The target is cytochrome c2 from Rubrivivax gelatinosus, a small heme protein that carries electrons.

Target sequence: ATPAELATKAGCAVCHQPTAKGLGPSYQEIAKKYKGQAGAPALMAERVRKGSVGIFGKLPMTPTPPARISDADLKLVIDWILKTP

The binder is an antibody Fv with this starting sequence: VH: QVQLVQSGAEVKKPGASVKVSCKASGYNIAKYILNWMRQAPGQGLEWMGWIVQILGLKKYADKFQGRVTFTLDTSISTAYMELSRLRSDDTAVYYCARDDPELDAPLYWGQGTLVTVSS VL: DVVMTQSPLSLPVTLGQPASISCRSSQSLDTEFSGTLLHWYLQKPGQSPQLLIYKASNRASGVPDRFSGSGSGTDFTLKISRVEAEDVGVYYCMQSAFIKSTFGQGTKLEIK

Modelled complex:
């Protein structure tokens, strides 16, 4: 499955779109924010697993457990997001 | 062409409940944050809470916790705010307002619904 | 809850003169991905509130360029370069940076 399909299956697409802001930032905005930051993949994985509050304003990002997306597949999705032009 | 049209004015006695409707057109009501606010006569705006149905999330201001309920009926594109155990200080104009995702702010407001609580 | 404090609460202004409204929050409104989530609304007499400025400094569609916003963190200002009669109403700052939103008390602008 493509990284885009993995992201959709994991539920990311409910809040995140490739270029348009929805309930959360676009993949493009995420990629731009982390451009050049060496620790970004690990930080992103942690935020996906643990969730976050206060990063995007009033809506929390809820935790995404391994049952929804494996660590290996999550790495593929994160790497794909970071390459968004 | 997003529009929010609210139900008409209501007069209630203390202790009763009121259910204000907010009918949306031009968008999918389940996919966006919908806020509820109120404004007592001569007073400022007060945020009551929000609901976003697709996430299954709602939040109420502490002051209204236990007395307010937000619901949606997506089949008729209508949101509801129900406030129970009304008191005279619940007299206010009640507003629904939808956030705009790009602005991260309430952009589209209903016309308001006056609820008067008097004995 | 985040407390939003506006000053002044009453602002009489002569037509054609500038006006300035301050809003202070008890916590920073800066966010990692969404910018600074402080917004300004105008409620004209008998109307629903309308968005003037979003994310501290951006004019909403259709808002005249005599309105400007500035600030970050906890301190914010709305300025009107030349007040017109149509600007009469109550101005509110509002934050959406936290799970529970809050409004300032309002500033009533009126022509003296």
């Amino acid at each position: 499955a493509t990284p885009a399909e993995l992201a959709t299956k994991a539920g990311c697409a409910v809040c995140h779109q490739p270029t348009a802001k929805g309930l959360g930032p676009s993949y493009q905005e995420i990629a731009k924010k982390y451009k050049g930051q060496a620790g970004a993949p690990a930080l992103m994985a942690e935020r996906v697993r643990k969730g976050s509050v206060g990063i995007f304003g009033k809506l929390p990002m809820t935790p995404t457990p391994p049952a929804r997306i494996s660590d290996a597949d999550l790495k593929l999705v994160i790497d794909w997001i970071l390459k968004t032009p | 062409q997003v529009q929010l049209v609210q139900s008409g004015a209501e007069v209630k006695k203390p202790g009763a409940s009121v259910k204000v409707s907010c009918k949306a057109s031009g968008y999918n009501i389940a996919k966006y944050i919908l806020n509820w606010m109120r404004q007592a006569p001569g007073q400022g705006l007060e945020w009551m809470g929000w609901i976003v149905q697709i996430l299954g999330l709602k939040k109420y201001a502490d002051k209204f916790q236990g007395r307010v309920t937000f619901t949606l009926d997506t089949s008729i594109s209508t949101a509801y705010m129900e406030l129970s155990r009304l008191r005279s200080d619940d007299t206010a104009v009640y507003y629904c307002a939808r956030d705009d995702p790009e602005l991260d702010a309430p952009l589209y407001w209903g016309q308001g619904t006056l609820v008067t609580v008097s004995s | 809850d985040v407390v939003m404090t506006q000053s002044p609460l009453s602002l009489p202004v002569t037509l054609g003169q500038p006006a300035s409204i301050s809003c202070r929050s008890s916590q920073s409104l800066d966010t990692e991905f969404s910018g600074t989530l402080l917004h300004w609304y105008l409620q004209k007499p008998g109307q629903s509130p309308q968005l003037l400025i979003y994310k501290a400094s951006n004019r909403a569609s259709g808002v005249p360029d005599r309105f400007s916003g500035s600030g970050s963190g906890t301190d914010f200002t709305l300025k009107i370069s030349r007040v017109e009669a149509e600007d009469v109403g109550v101005y509110y700052c509002m934050q959406s940076a936290f799970i529970k939103s809050t409004f300032g008390q309002g500033t009533k602008l009126e022509i003296k």

The site spans helices and loops, mixing nonpolar residues such as Leu23, Ile30, Ile55 and Leu59 with the basic Lys21, Lys33, Arg47 and Lys58. Binder residues are marked HC (heavy chain) or LC (light chain), and unmarked residues belong to the target. Numbering is sequential along each chain and follows no antibody scheme. All structures and binding effects here are computed estimates that await experimental testing.

## Candidate 1: LC 33 and 96

Leucine stands in place of LC Phe33, which lies against Pro25, Ile30, Lys33, Tyr34, Ile55 and Phe56, and threonine in place of LC Ser96, which grazes Lys58. The predicted effect is neutral, so the starting design stays. Leucine reaches only Ile30, Lys33 and Phe56, but LC Glu32 takes over the backbone hydrogen bond with Ile55, perhaps compensating.

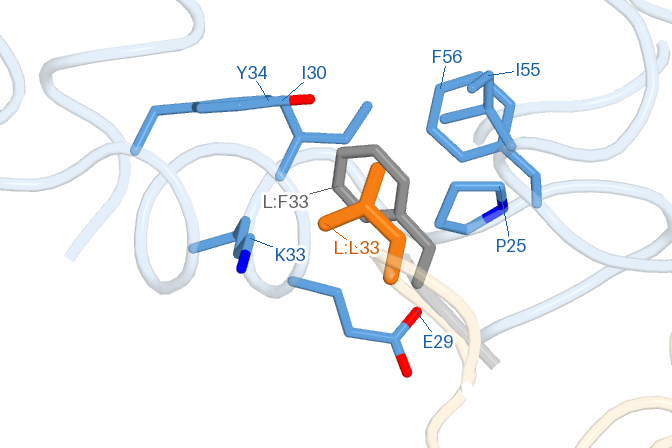
Leucine in place of LC Phe33 near Ile30, Lys33 and Phe56, with the old side chain gray, the new one orange and target residues blue. Only one of the repeated predictions is pictured each time, with dashes for its possible hydrogen bonds; the text follows the consensus of the predictions, so the two can differ.

## Candidate 2: LC 98

Histidine goes in place of LC Phe98, at the fringe of Lys58. The mutation is expected to help slightly and is kept. Histidine is just as peripheral, so the contacts do not explain the gain.

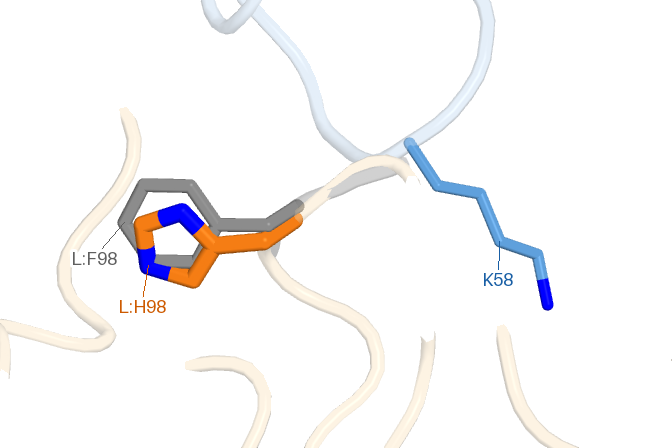
Histidine in place of LC Phe98, beside Lys58.

## Candidate 3: HC 101 and LC 98

Tyrosine in place of HC Pro101 accompanies phenylalanine back in place of LC His98. The proline touches Gly22 and hydrogen-bonds to Lys21 through its backbone, while the histidine grazes Lys58. This is a better predicted binder and becomes the best design so far. Tyrosine keeps the bond and covers Lys21, Gly22 and Leu23. As the only remaining difference from the start, it earns the credit, probably because its ring buries more of this loop.

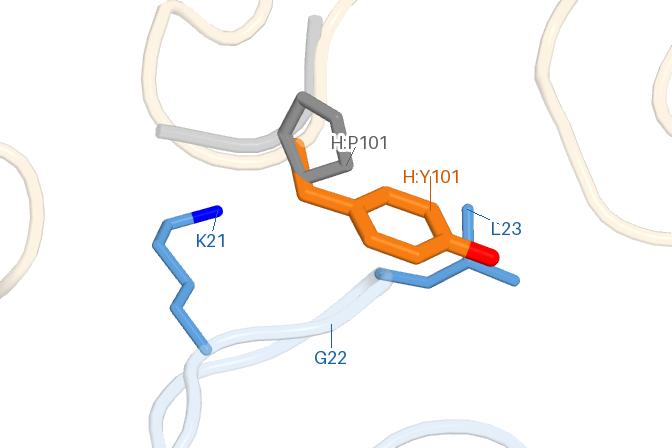
Tyrosine in place of HC Pro101, with Lys21, Gly22 and Leu23.

## Candidate 4: LC 33, 97 and 99

This candidate has tryptophan in place of LC Phe33, tyrosine in place of LC Ala97 and asparagine in place of LC Ile99. The phenylalanine occupies the patch around Ile30, and the alanine and isoleucine skim Lys58. It is level by the score and is set aside. Tryptophan covers the same patch, and tyrosine hydrogen-bonds to the backbones of Gly54 and Lys58. Losses elsewhere, including the contact of HC Leu57 with Pro60, may offset those additions.

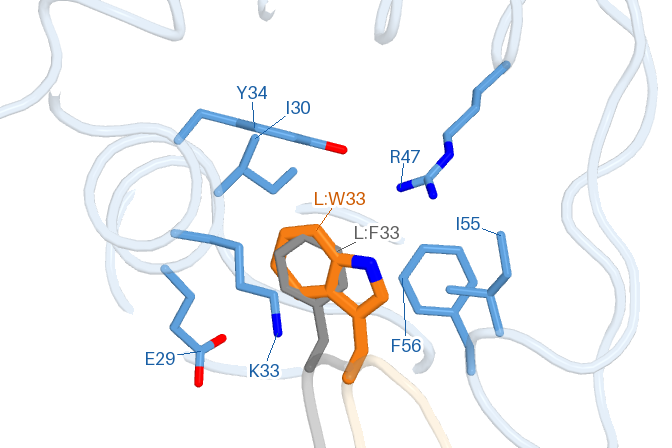
Tryptophan in place of LC Phe33, near Ile30, Tyr34 and Phe56.

## Candidate 5: LC 99

Glutamate appears in place of LC Ile99, which scarcely reaches Lys58. The predicted effect is positive, and the mutation is carried forward. Glutamate only brushes Lys58 and Pro60, forming no salt bridge. Longer-range attraction to this basic surface is a plausible reason.

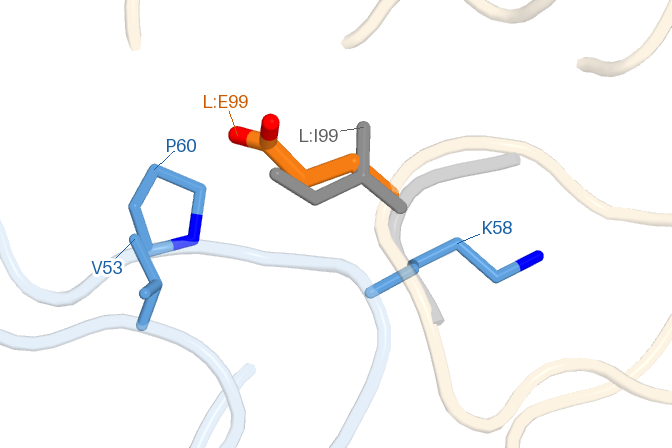
Glutamate in place of LC Ile99, with Val53, Lys58 and Pro60.

## Candidate 6: LC 32

Aspartate is tried in place of LC Glu32, which forms a salt bridge with Arg47 and hydrogen bonds with Lys33 and Tyr34. Predicted binding hardly moves, and glutamate stays. The shorter acid loses the Tyr34 bond but keeps the salt bridge and touches Ile55, apparently an even trade.

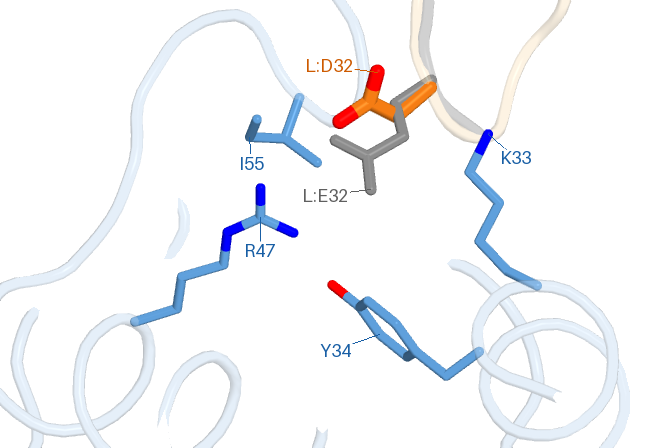
Aspartate in place of LC Glu32, near Lys33, Tyr34 and Arg47.

## Candidate 7: LC 33

Leucine in place of LC Phe33, whose ring rests among Pro25, Ile30, Lys33, Tyr34 and Ile55, now comes alone. It is expected neither to help nor to hurt and is not kept. Leucine meets the same residues, suggesting that this patch does not require an aromatic ring.

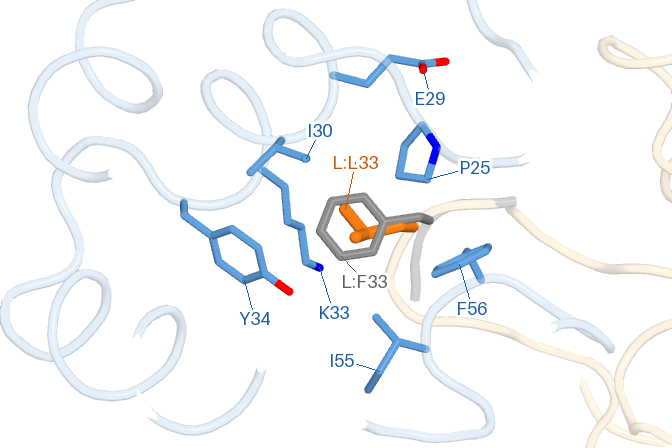
Leucine in place of LC Phe33, with Pro25, Ile30 and Ile55.

## Candidate 8: HC 35, HC 101 and LC 33

Tyrosine goes in place of HC Asn35, which grazes Lys58, and serine in place of HC Tyr101, which covers Gly22 and Leu23. Another tyrosine goes in place of LC Phe33 on the Ile30 patch. The candidate is far inferior by the score and is dropped. HC Tyr35 now presses on Lys58 while HC Trp50 loses that contact, HC Ser101 misses Leu23, and LC Tyr33 loses the Tyr34 contact and the backbone bond with Ile55. Crowding at Lys58 and poorer packing may both contribute, but no single mutation can be blamed.

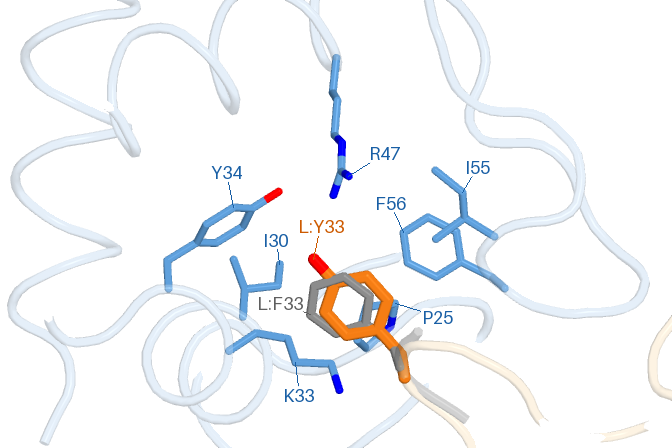
Tyrosine in place of LC Phe33, near Ile30, Tyr34 and Ile55.

## Candidate 9: Alanine at LC 96

Alanine sits in place of LC Ser96, which lightly touches Gly57 and Lys58. The predicted effect is negligible, and serine remains. Alanine makes the same faint contacts, so the hydroxyl seems to contribute little.

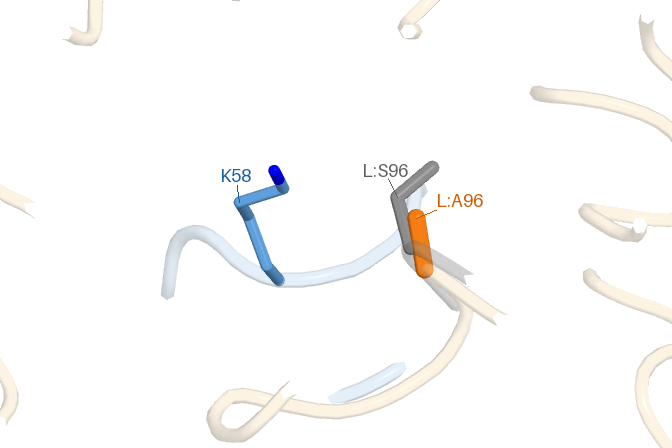
Alanine in place of LC Ser96, beside Lys58.

## Candidate 10: Threonine at LC 96

Next comes threonine in place of LC Ser96, at the same margin of Gly57 and Lys58. The result is an equivalent predicted binder and is not adopted. Threonine lies more closely against Lys58, but LC Glu32 loses its hydrogen bond to Tyr34, possibly cancelling any benefit.

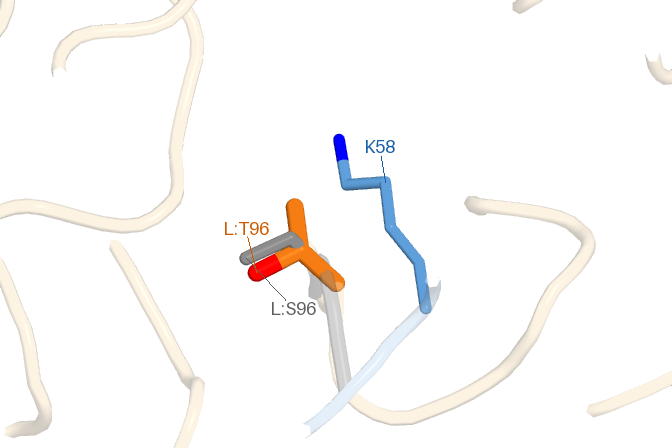
Threonine in place of LC Ser96, beside Lys58.

## Candidate 11: LC 32

Leucine stands in place of LC Glu32, the partner of Arg47, Lys33 and Tyr34. By the score the two designs are comparable, and glutamate is retained. Leucine touches Lys33 and Ile55 but gives up the salt bridge and the Tyr34 bond. Those polar interactions may do little more than repay the cost of stripping water from the charges.

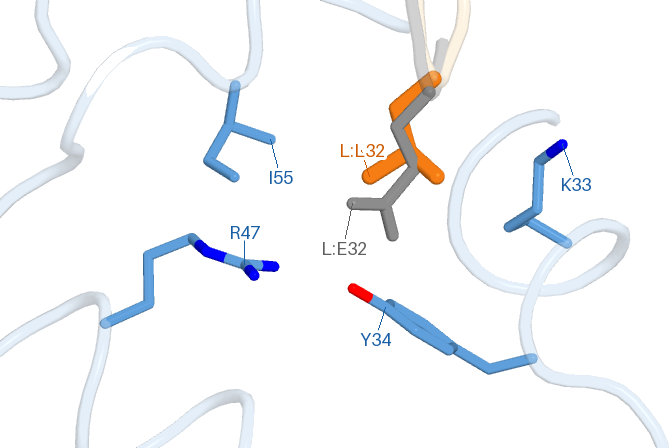
Leucine in place of LC Glu32, with Lys33, Arg47 and Ile55.

## Candidate 12: LC 33, 34 and 96

Glycine in place of LC Ser34, which hydrogen-bonds to the Phe56 backbone, joins leucine in place of LC Phe33 on the Ile30 patch and threonine in place of LC Ser96 near Lys58. The combination is superior by the score and becomes the best design so far. Glycine gives up the hydrogen bond, leucine adds Phe56 to the covered patch, and threonine both rests against Lys58 and pairs with its backbone.

The leucine and threonine were neutral singly, and also together in an earlier background. Glycine's flexibility may let them settle more closely, but it is never tested alone, so the credit belongs to the set.

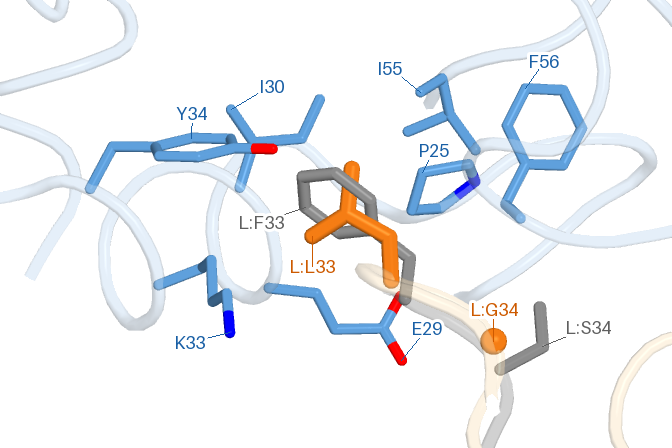
Leucine in place of LC Phe33 and glycine in place of LC Ser34, near Ile30, Ile55 and Phe56.

## Candidate 13: HC 31

Isoleucine is put in place of HC Lys31, which just reaches Leu23. No real change in binding is predicted, and lysine stays. Isoleucine is equally marginal, probably too distant to bury much surface.

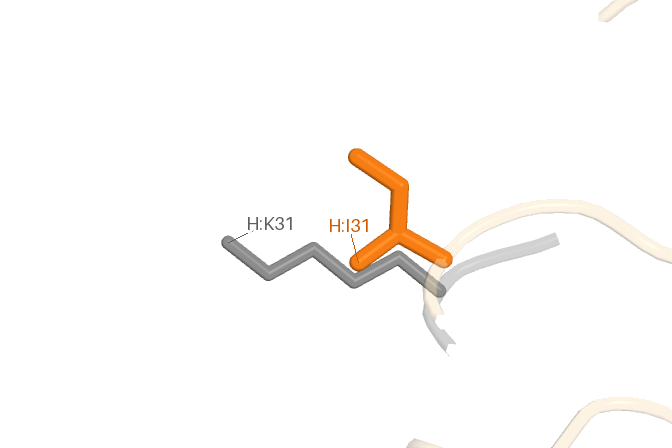
Isoleucine in place of HC Lys31, with no target residue close enough to draw.

## Candidate 14: HC 99

Tyrosine goes in place of HC Asp99, the salt-bridge partner of Lys58. This is a far poorer predicted binder and is discarded. The complex cannot be modelled reliably, so the new contacts are unknown. Loss of the charge pair, the added bulk, or both could be responsible.

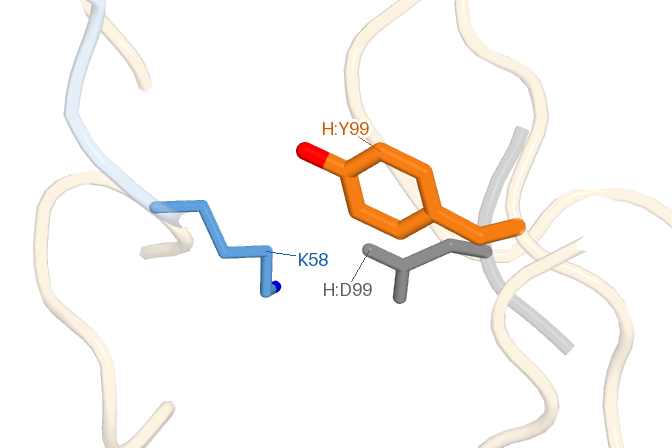
Tyrosine in place of HC Asp99, with Lys58.

## Candidate 15: HC 58 and LC 30

Threonine in place of HC Lys58 comes with glutamate in place of LC Asp30. Neither original residue touches the target consistently. The predicted effect is neutral, and neither mutation is kept. The replacements also lack lasting contacts, which likely accounts for the result.

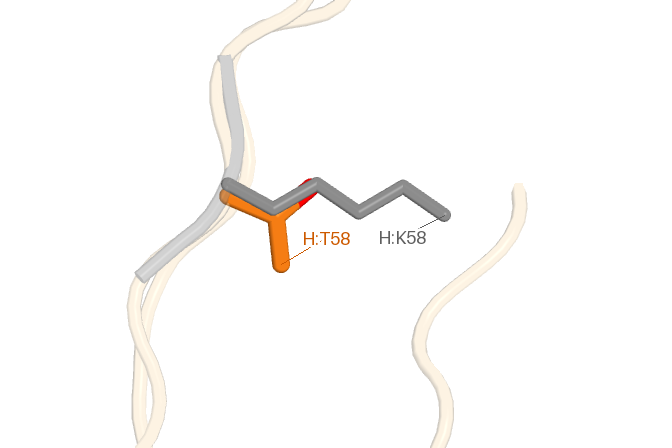
Threonine in place of HC Lys58, with no target residue near enough to show.

## Candidate 16: LC 97

Glutamate is tried in place of LC Ala97, which skims Gly57 and Lys58. It is expected to hurt slightly, so alanine remains. Glutamate makes a backbone hydrogen bond with Lys58 but no salt bridge. Its unpaired charge may be costly near LC Glu99.

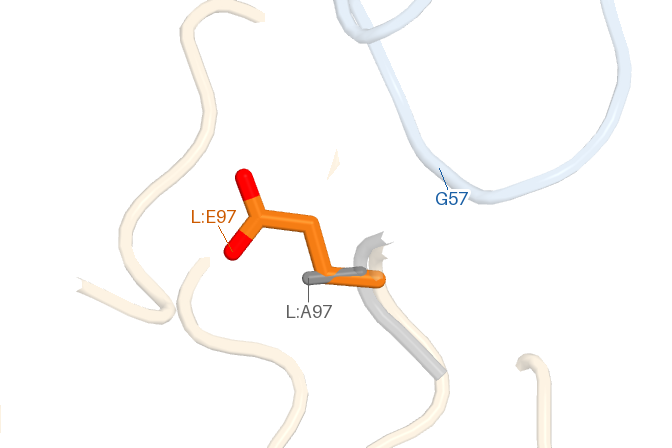
Glutamate in place of LC Ala97, beside Gly57.

## What the predictions favor

Candidate 12 is the best overall and a far better predicted binder than the start, though its modelled interface carries only moderate confidence. It differs from the start by HC Tyr101, LC Leu33, LC Gly34, LC Thr96 and LC Glu99.

Final sequence: VH: QVQLVQSGAEVKKPGASVKVSCKASGYNIAKYILNWMRQAPGQGLEWMGWIVQILGLKKYADKFQGRVTFTLDTSISTAYMELSRLRSDDTAVYYCARDDYELDAPLYWGQGTLVTVSS VL: DVVMTQSPLSLPVTLGQPASISCRSSQSLDTELGGTLLHWYLQKPGQSPQLLIYKASNRASGVPDRFSGSGSGTDFTLKISRVEAEDVGVYYCMQTAFEKSTFGQGTKLEIK

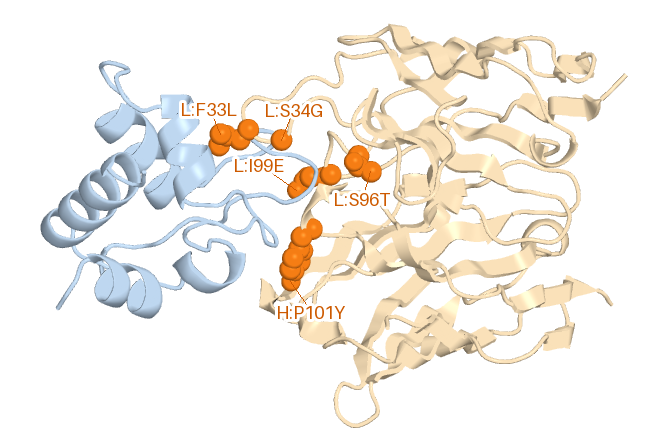
The final complex, with the target pale blue, the binder pale orange and side chains that differ from the start as orange spheres.

The predictions favor a binder that surrounds Lys58 with an acid at HC 99 and nonpolar surface from HC Ile33 and HC Trp50. They prefer glutamate to isoleucine nearby at LC 99, and a broad tyrosine ring at HC 101 over Gly22 and Leu23. The patch around Ile30 and Ile55 suits a sizeable hydrophobic side chain at LC 33, with leucine faring best when accompanied by LC Gly34 and LC Thr96. LC 32 tolerates either an acid or leucine. The aliphatic residues at HC 52, 54, 55 and 57 and the salt bridge from HC Asp104 to Lys21 also support the modelled interface, though no mutation tests them.

The changes to avoid are exchanging the HC 99 acid for a bulky ring, combining tyrosines at HC 35 and LC 33 with serine at HC 101, and, more mildly, adding glutamate at LC 97. Even on this basic site, the predicted value of a negative charge depends on where it sits.